# Designing a minibinder against an ABM domain-containing protein

The binder covers a surface of helices and loops on an ABM domain-containing protein from Gammaproteobacteria. An acidic loop leads into a helix with exposed nonpolar side chains, and beside them lie the end of another helix and the loop that follows it. All structures and binding effects here come from computation, not measurement.

Target sequence: MFTQGHFVNAEIRIKEEVDINLALTAIEQFCADMNSEAGCSFAMALQDKQDPRRIILWERYEDEAASQRHFDEAHTQRFIHSGLTEFVQATLCQLPVKEPVA

Starting minibinder, 79 residues: NSYEFYDFKDGKGVYAGYDSENGKYSVALVELDGDEKDFYLYGGTASKEEYEELKEEAIEIAEELSEEEFEEYLEERYR

Predicted structure:
Amino acid sequence: MFTQGHFVNAEIRIKEEVDINLALTAIEQFCADMNSEAGCSFAMALQDKQDPRRIILWERYEDEAASQRHFDEAHTQRFIHSGLTEFVQATLCQLPVKEPVA
Amino acid sequence: NSYEFYDFKDGKGVYAGYDSENGKYSVALVELDGDEKDFYLYGGTASKEEYEELKEEAIEIAEELSEEEFEEYLEERYR
Repeated sequence: MFTQGHFVNAEIRIKEEVDINLALTAIEQFCADMNSEAGCSFAMALQDKQDPRRIILWERYEDEAASQRHFDEAHTQRFIHSGLTEFVQATLCQLPVKEPVA
Repeated sequence: NSYEFYDFKDGKGVYAGYDSENGKYSVALVELDGDEKDFYLYGGTASKEEYEELKEEAIEIAEELSEEEFEEYLEERYR
């Protein structure tokens, strides 16, 4: 169980002209690449059951610097520019933080 | 679903396939490094005629360019 970390929930969409099986194969490779990064704890792709082209990447990095390095990785830039998917949005998250009780 | 994969034996490849659920043909240029494959969309279409043309174009690119030229081509086209 992780006690802290920098989490990313990234939504991407497989382009309409793209064979879904091609894109899913490439996304699988991208997740393997992310999991090979020293600062990435896990990366997985989740497919919307009602919209097969909507993909959520669920990622955890040890800190913000590791997530910034992830963005600069060659494999990340190759995937982004492969033409297979479009970026929709990303949410940067942390484990819930409680307010101190006075 | 059906697909063809062309392996040029020097780290270059071409994927050409059909997604029957979506009715779309896709062609991709592929870099191979051991077991890793990096796919780059060359084109997609609902027209079989356009697909055959895209496929021929992609194969010609992989055939005519050396491995180094292919890598440079991909970096330029997909930057």

Binder strand 4 lies against target L22, T25 and A26 and forms a backbone hydrogen bond with target S82. Strands 2 and 3 and the loop between them meet the target's acidic loop, E16 to D19. Each mutant is compared with its parent, the best design so far, and changes always refer to binder residues.

## Strand 4 and the target helices

The first mutant carries F39W, and predicted affinity decreases sharply. In the parent, F39 rests on target L22, T25 and A26, a largely nonpolar patch suited to an aromatic ring. With tryptophan, the binder cannot be placed reliably. The larger ring may be hard to accommodate in this particular parent, which is retained.

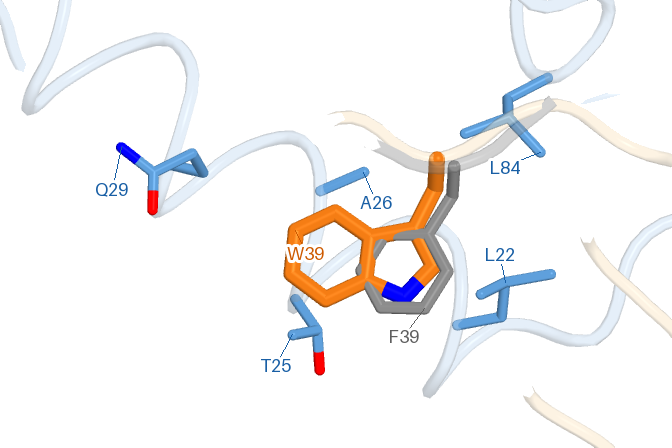
F39W beside target L22, T25 and A26, with the old side chain gray, the new one orange and target residues blue. Each close-up shows one of several predicted models, with close polar atoms joined by dashes; the discussion ignores those that don't recur across predictions.

With Y40F/L41F, predicted affinity increases. Binder position 40 keeps its contact with target S82 and now reaches R78. Position 41 keeps its packing against target V18 and G83 and its backbone bond to S82, while adding E17 and L84. Binder Y78 also settles against target S82. Broader packing plausibly explains the gain, though neither change can be credited separately. This mutant becomes the parent.

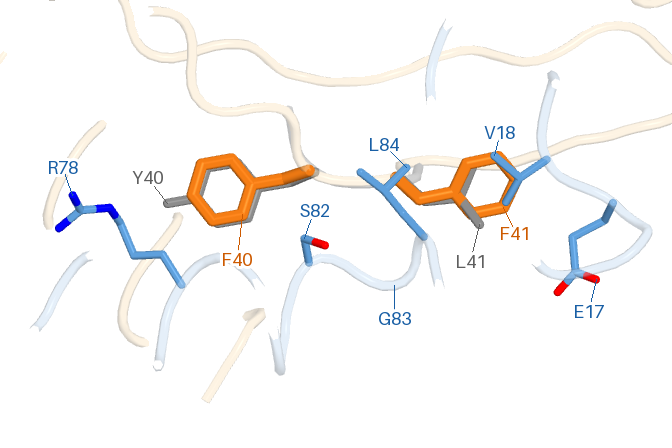
Y40F/L41F among target E17, V18, R78, S82, G83 and L84.

## The binder's C-terminal tail

Y78E brings a large decrease in predicted affinity. The parent's tyrosine lies against target H81 and S82, whereas the mutant has no dependable bound arrangement. Glutamate replaces a broad ring with a charged group that prefers water, so the loss of that packing is a likely cause. Y78 stays.

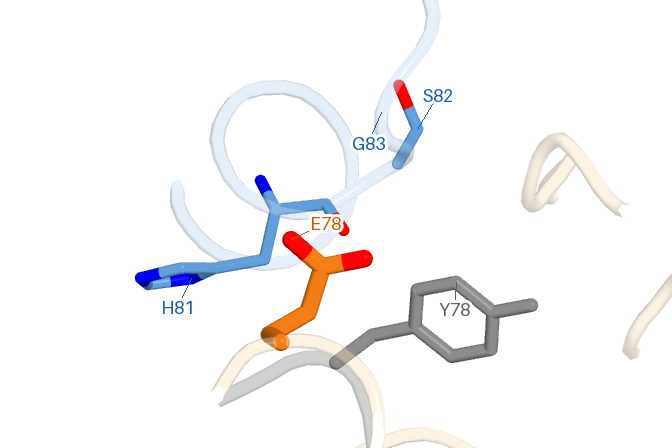
Y78E next to target H81, S82 and G83.

Next door, R79E decreases predicted affinity. Both arginine and glutamate only graze target H81, so direct contacts do not explain the result. Reversing the charge may be unfavorable near a site with several acidic residues. The parent keeps its arginine.

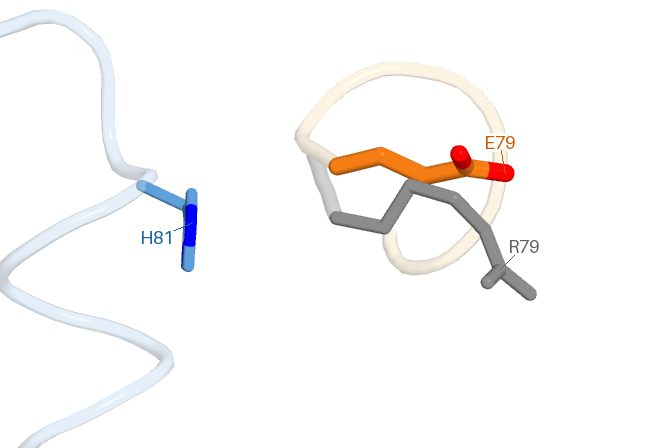
R79E shown with target H81.

## Along the helix bearing L22 and Q29

Predicted affinity decreases with Y15K, on strand 2. The tyrosine both covers target L22 and hydrogen-bonds to target D19. Lysine still touches L22 but loses the bond, and forms no salt bridge despite its complementary charge. Elsewhere, binder Y3 and D19 pick up target N21, while binder E36 leaves target Q29. A flexible chain may position its polar tip less well than a ring does, and the change is dropped.

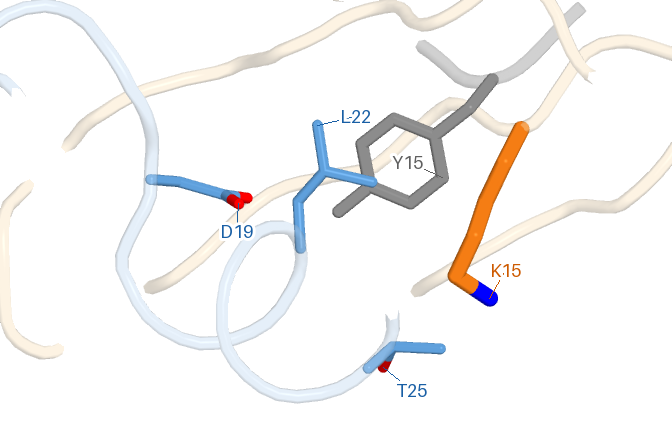
Y15K near target D19, L22 and T25.

E36S, on strand 4, increases predicted affinity. The glutamate leans on target Q29 but also brings its negative charge close to target D33. Serine is short and neutral and hardly reaches Q29. Relief of charge repulsion appears to outweigh the lost packing, and S36 is carried forward.

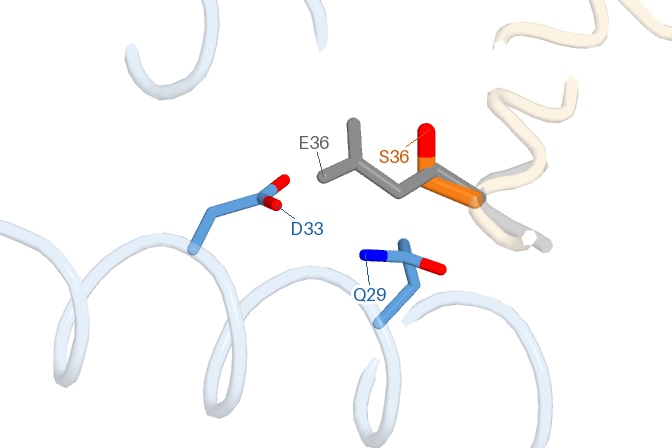
E36S facing target Q29 and D33.

Back on strand 2, the Y15F mutant shows a decrease in predicted affinity. Phenylalanine preserves the contact with target L22 but lacks the hydroxyl that bonds to target D19. Binder Y3 now bonds to that aspartate, while binder D19 loses its hydrogen bond to the backbone of target I20. Taken with Y15K, this suggests that the hydroxyl is useful in these parents. Tyrosine remains.

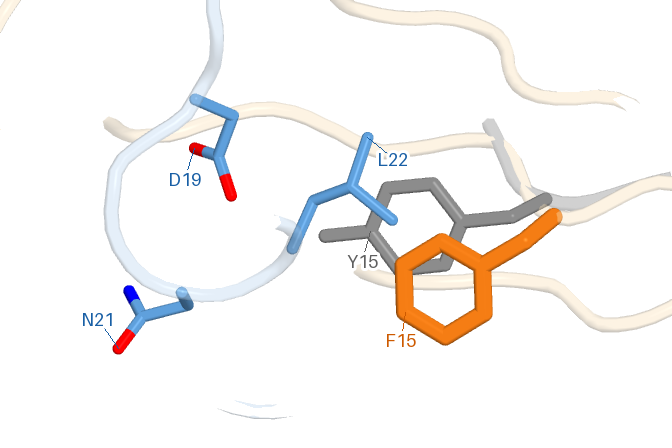
Y15F alongside target D19, N21 and L22.

## Strands 3 and 4 and the adjoining loop

When Y25K is made on strand 3, predicted affinity increases. Neither side chain has a lasting contact with the target. Nearby, binder D19 gives up its packing against target D19 and its bond to target I20, and gains a backbone hydrogen bond with target D19. The benefit may be indirect, through a shifted loop or added positive charge near acidic residues. K25 joins the parent.

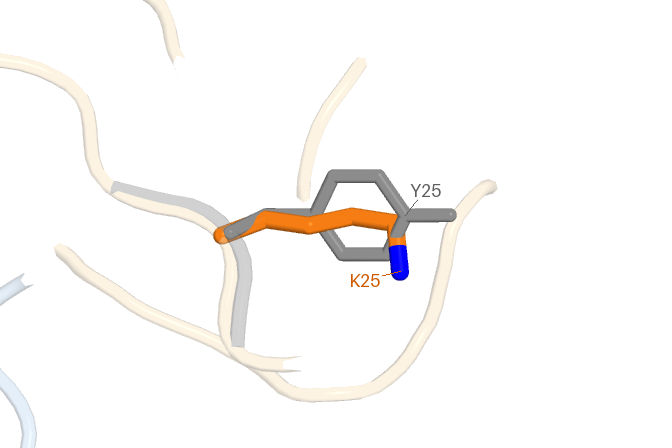
Y25K on the binder, with no target residue close enough to be drawn.

For S26Y/D38Y, predicted affinity decreases steeply. Binder S26 hydrogen-bonds to the backbone of target D19, and binder D38 forms a salt bridge with target R78. The tyrosines lose both interactions, although Y26 spreads over target E17 to D19, and Y38 meets target Q29, D33 and R78 and bonds to D33.

The surroundings shift too. Binder E31 pairs with target R78 and binder S36 bonds to target Q29, but hydrogen bonds from binder Y15, D19 and K37 disappear. The added bulk may displace well-matched polar groups, though the blame cannot be divided between the changes. Neither is kept.

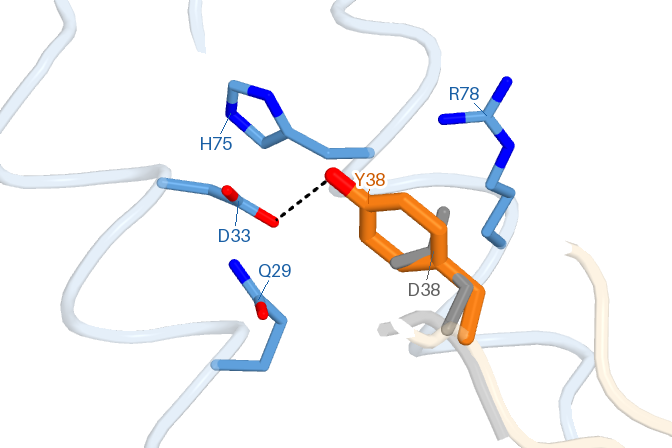
D38Y surrounded by target Q29, D33, H75 and R78.

F41S greatly decreases predicted affinity. The parent's ring fits among target E17, V18, G83 and L84, spanning both target loops. Serine could in principle keep the backbone bond to target S82, yet no convincing complex emerges. This position seems to need nonpolar bulk, which leucine also supplies, and F41 is retained.

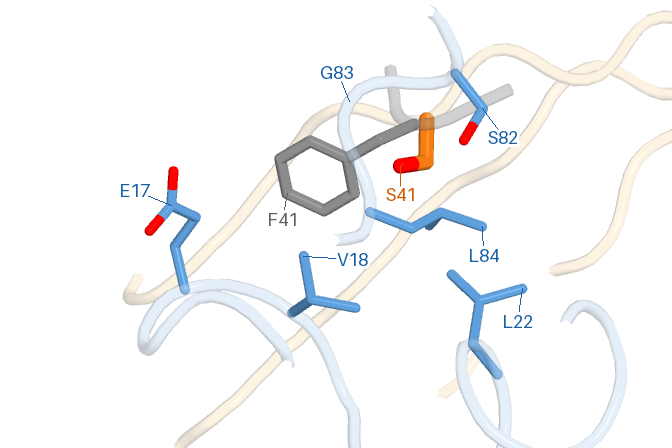
F41S laid onto the parent's pose, with target E17, V18, S82, G83 and L84.

A decrease in predicted affinity follows K37S. Binder position 37 bonds to target Q29 through its backbone, so serine preserves that link. Farther away, the backbone hydrogen bond between binder D19 and target D19 is lost. That loss or the removal of positive charge could be responsible. The parent is unchanged.

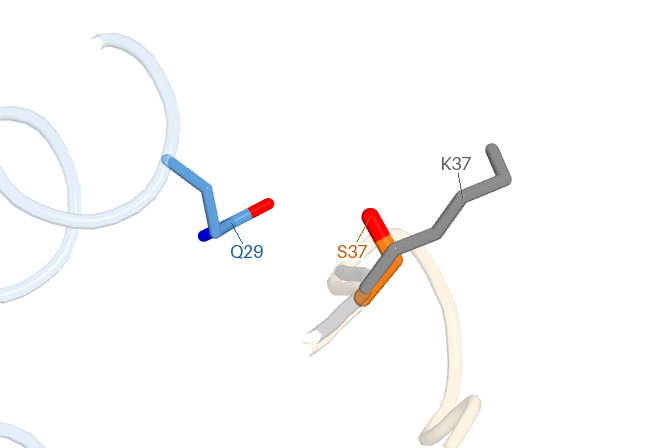
K37S beside target Q29.

The mutant K24T/K25Y has a large decrease in predicted affinity. In the parent, binder loop residue K24 lies against target E16 and bonds to its backbone, while K25 makes no steady contact. The mutant's placement on the target is uncertain. It removes two positive charges and undoes the favorable Y25K, so K24T alone cannot be blamed. Both lysines stay.

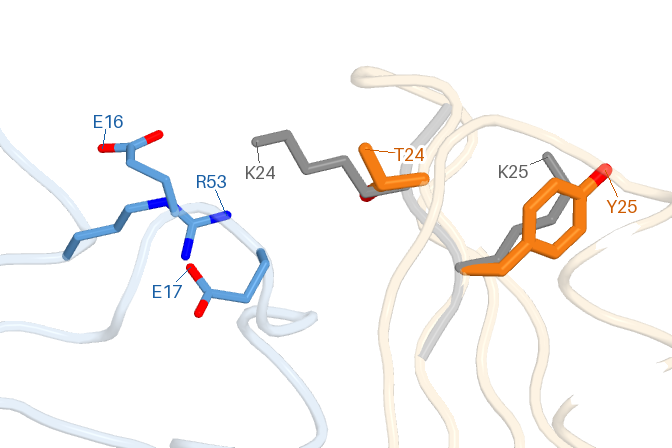
K24T/K25Y superimposed on the parent's pose, near target E16, E17 and R53.

## The middle of strand 4

Predicted affinity decreases strongly with F40Q. The parent's ring lies against target R78 and S82, and with glutamine no trustworthy binding arrangement is found. Tyrosine and phenylalanine both support a complex here, which suggests that a flat aromatic face suits this surface better than a flexible amide. F40 is kept.

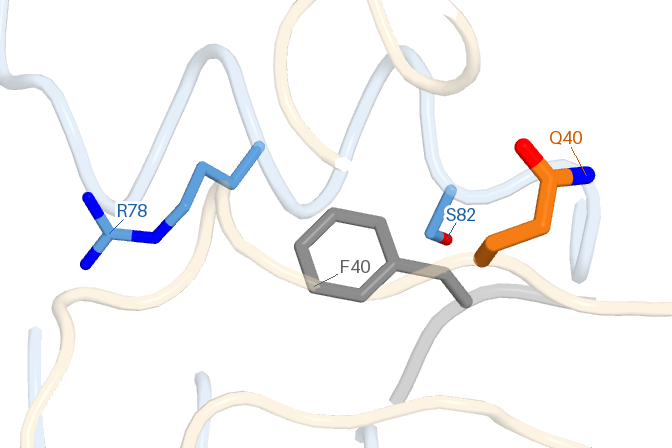
F40Q placed on the parent's pose, with target R78 and S82.

Making D38P decreases predicted affinity by a wide margin. The aspartate sits near the like charge of target D33, but it also contacts target R78 and forms a salt bridge with it. Proline leaves the complex poorly defined. It removes the charge and the backbone NH and restricts the backbone's shape, so it may disturb both the salt bridge and the strand. The change is discarded.

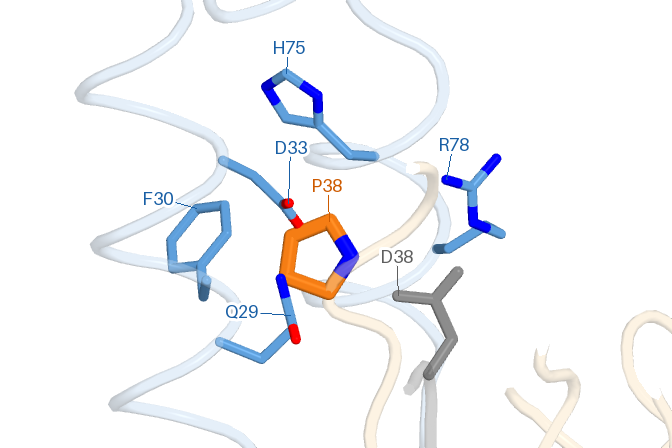
D38P overlaid on the parent's pose, among target Q29, F30, D33, H75 and R78.

F39W is now made in the current parent, and predicted affinity increases. Tryptophan covers target L22, T25 and A26, as phenylalanine does, perhaps burying more of the patch. The gain comes even though binder Y15 loses its hydrogen bond to target D19 and binder K24 loses its bond to target E16. W39 is carried forward.

The same change is strongly unfavorable in the starting design. The intervening Y40F/L41F, E36S and Y25K may let the binder seat the larger ring, but no mutant shows which of them matters.

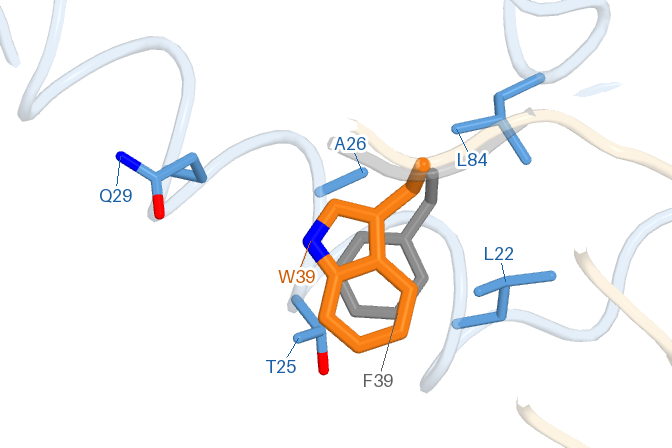
F39W against target L22, T25 and A26, with Q29 and L84 also drawn.

## Strand 2 and the acidic loop

Combining Y15F/G17S produces a steep decrease in predicted affinity. Binder position 15 still touches target L22. Where G17 scarcely reaches target D19, serine hydrogen-bonds to it and also presses on target L22, while binder W39 loses its contact with that leucine. Crowding around L22 is a possible cause, although this pair does not separate the two changes. The parent stands.

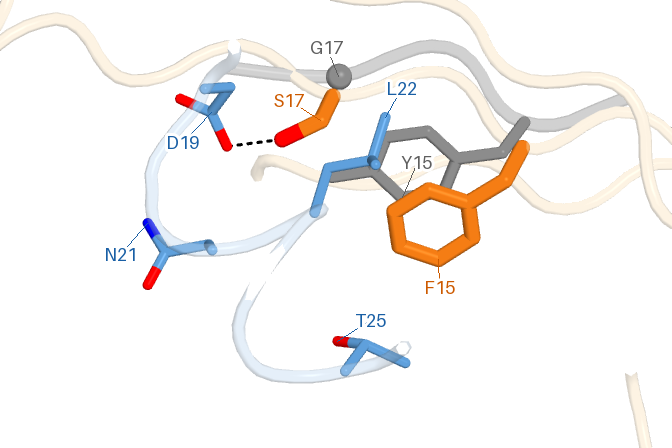
Y15F/G17S with target D19, N21, L22 and T25.

With G17S/K24R, predicted affinity decreases. Binder S17 again bonds to target D19. Binder K24 only brushes target E16, D19 and R53 in this parent, whereas arginine lies against target E17 and D19. A positive side chain ought to suit that acidic loop, and the added contacts do not explain the decrease. Neither change is adopted.

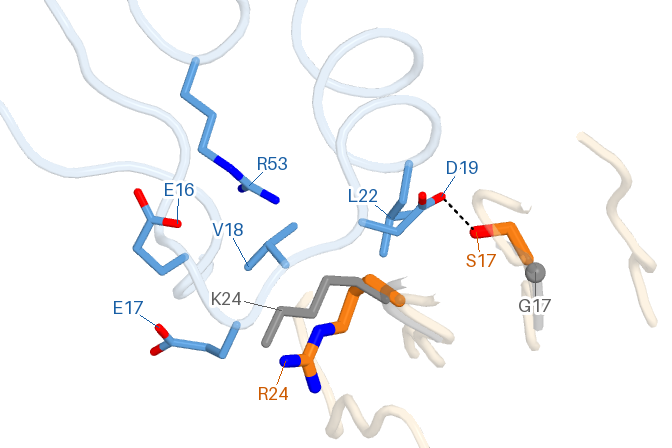
G17S/K24R by target E16, E17, V18, D19, L22 and R53.

On its own, G17S decreases predicted affinity sharply. Serine again turns a marginal contact with target D19 into a hydrogen bond. Binder S26 also gains a bond to the backbone of target E17, and binder Y78 reaches target H81. These gains do not account for the outcome. Glycine may permit a close approach or a backbone shape that serine hinders, which would fit all three mutants containing G17S. The milder decrease with K24R hints at partial compensation. G17 stays.

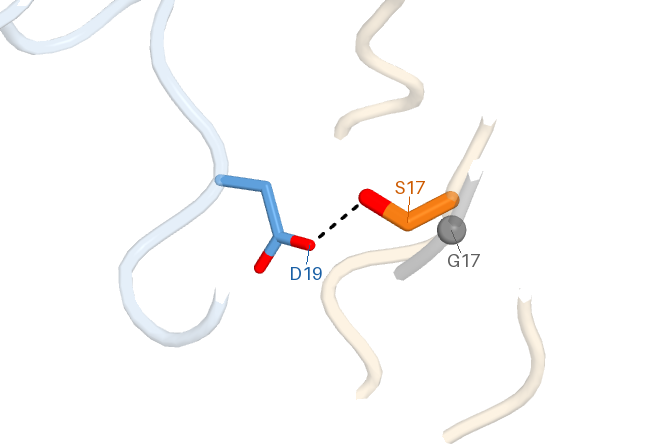
G17S opposite target D19.

## The interface as a whole

The best design carries Y25K/E36S/F39W/Y40F/L41F. Its predicted affinity is far higher than that of the starting design, and its interface is modelled with confidence.

Final sequence: NSYEFYDFKDGKGVYAGYDSENGKKSVALVELDGDSKDWFFYGGTASKEEYEELKEEAIEIAEELSEEEFEEYLEERYR

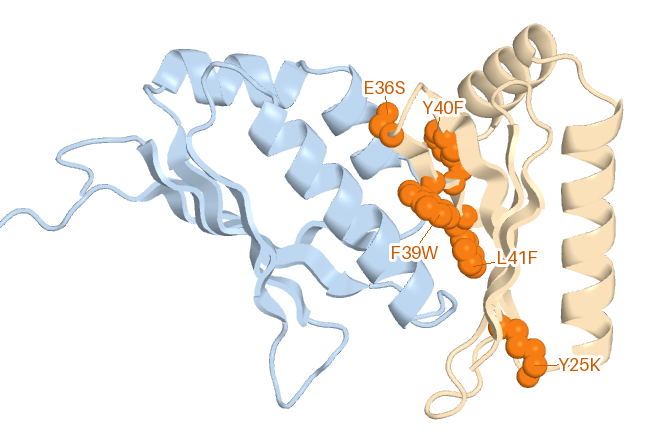
The whole final complex, with the target pale blue, the binder pale orange and side chains that differ from the start as orange spheres.

The predictions favor an interface built on an aromatic run in binder strand 4. W39 covers target L22, T25 and A26, F40 meets target R78 and S82, and F41 fits among target E17, V18, G83 and L84. Tryptophan at 39 is favored only in the later background. Backbone hydrogen bonds from binder K37 to target Q29 and from binder F41 to target S82 flank this run, and an aspartate at binder 38 pairs with target R78.

Around that strand, the predictions favor tyrosine at binder 15 against target L22 and at binder 78 against target S82. Binder A28 also touches target L22, though it is never varied. Small residues are preferred opposite target D19, with glycine at binder 17 and, less certainly, serine at 26. A small neutral side chain suits binder 36, near target D33, and positive residues are favored at binder 25, 37 and 79.

The changes to avoid, according to these predictions, are polar replacements for the rings at binder 40, 41 and 78, proline at 38, glutamate at 36 or 79, serine at 17, and tyrosines at 26 and 38 together.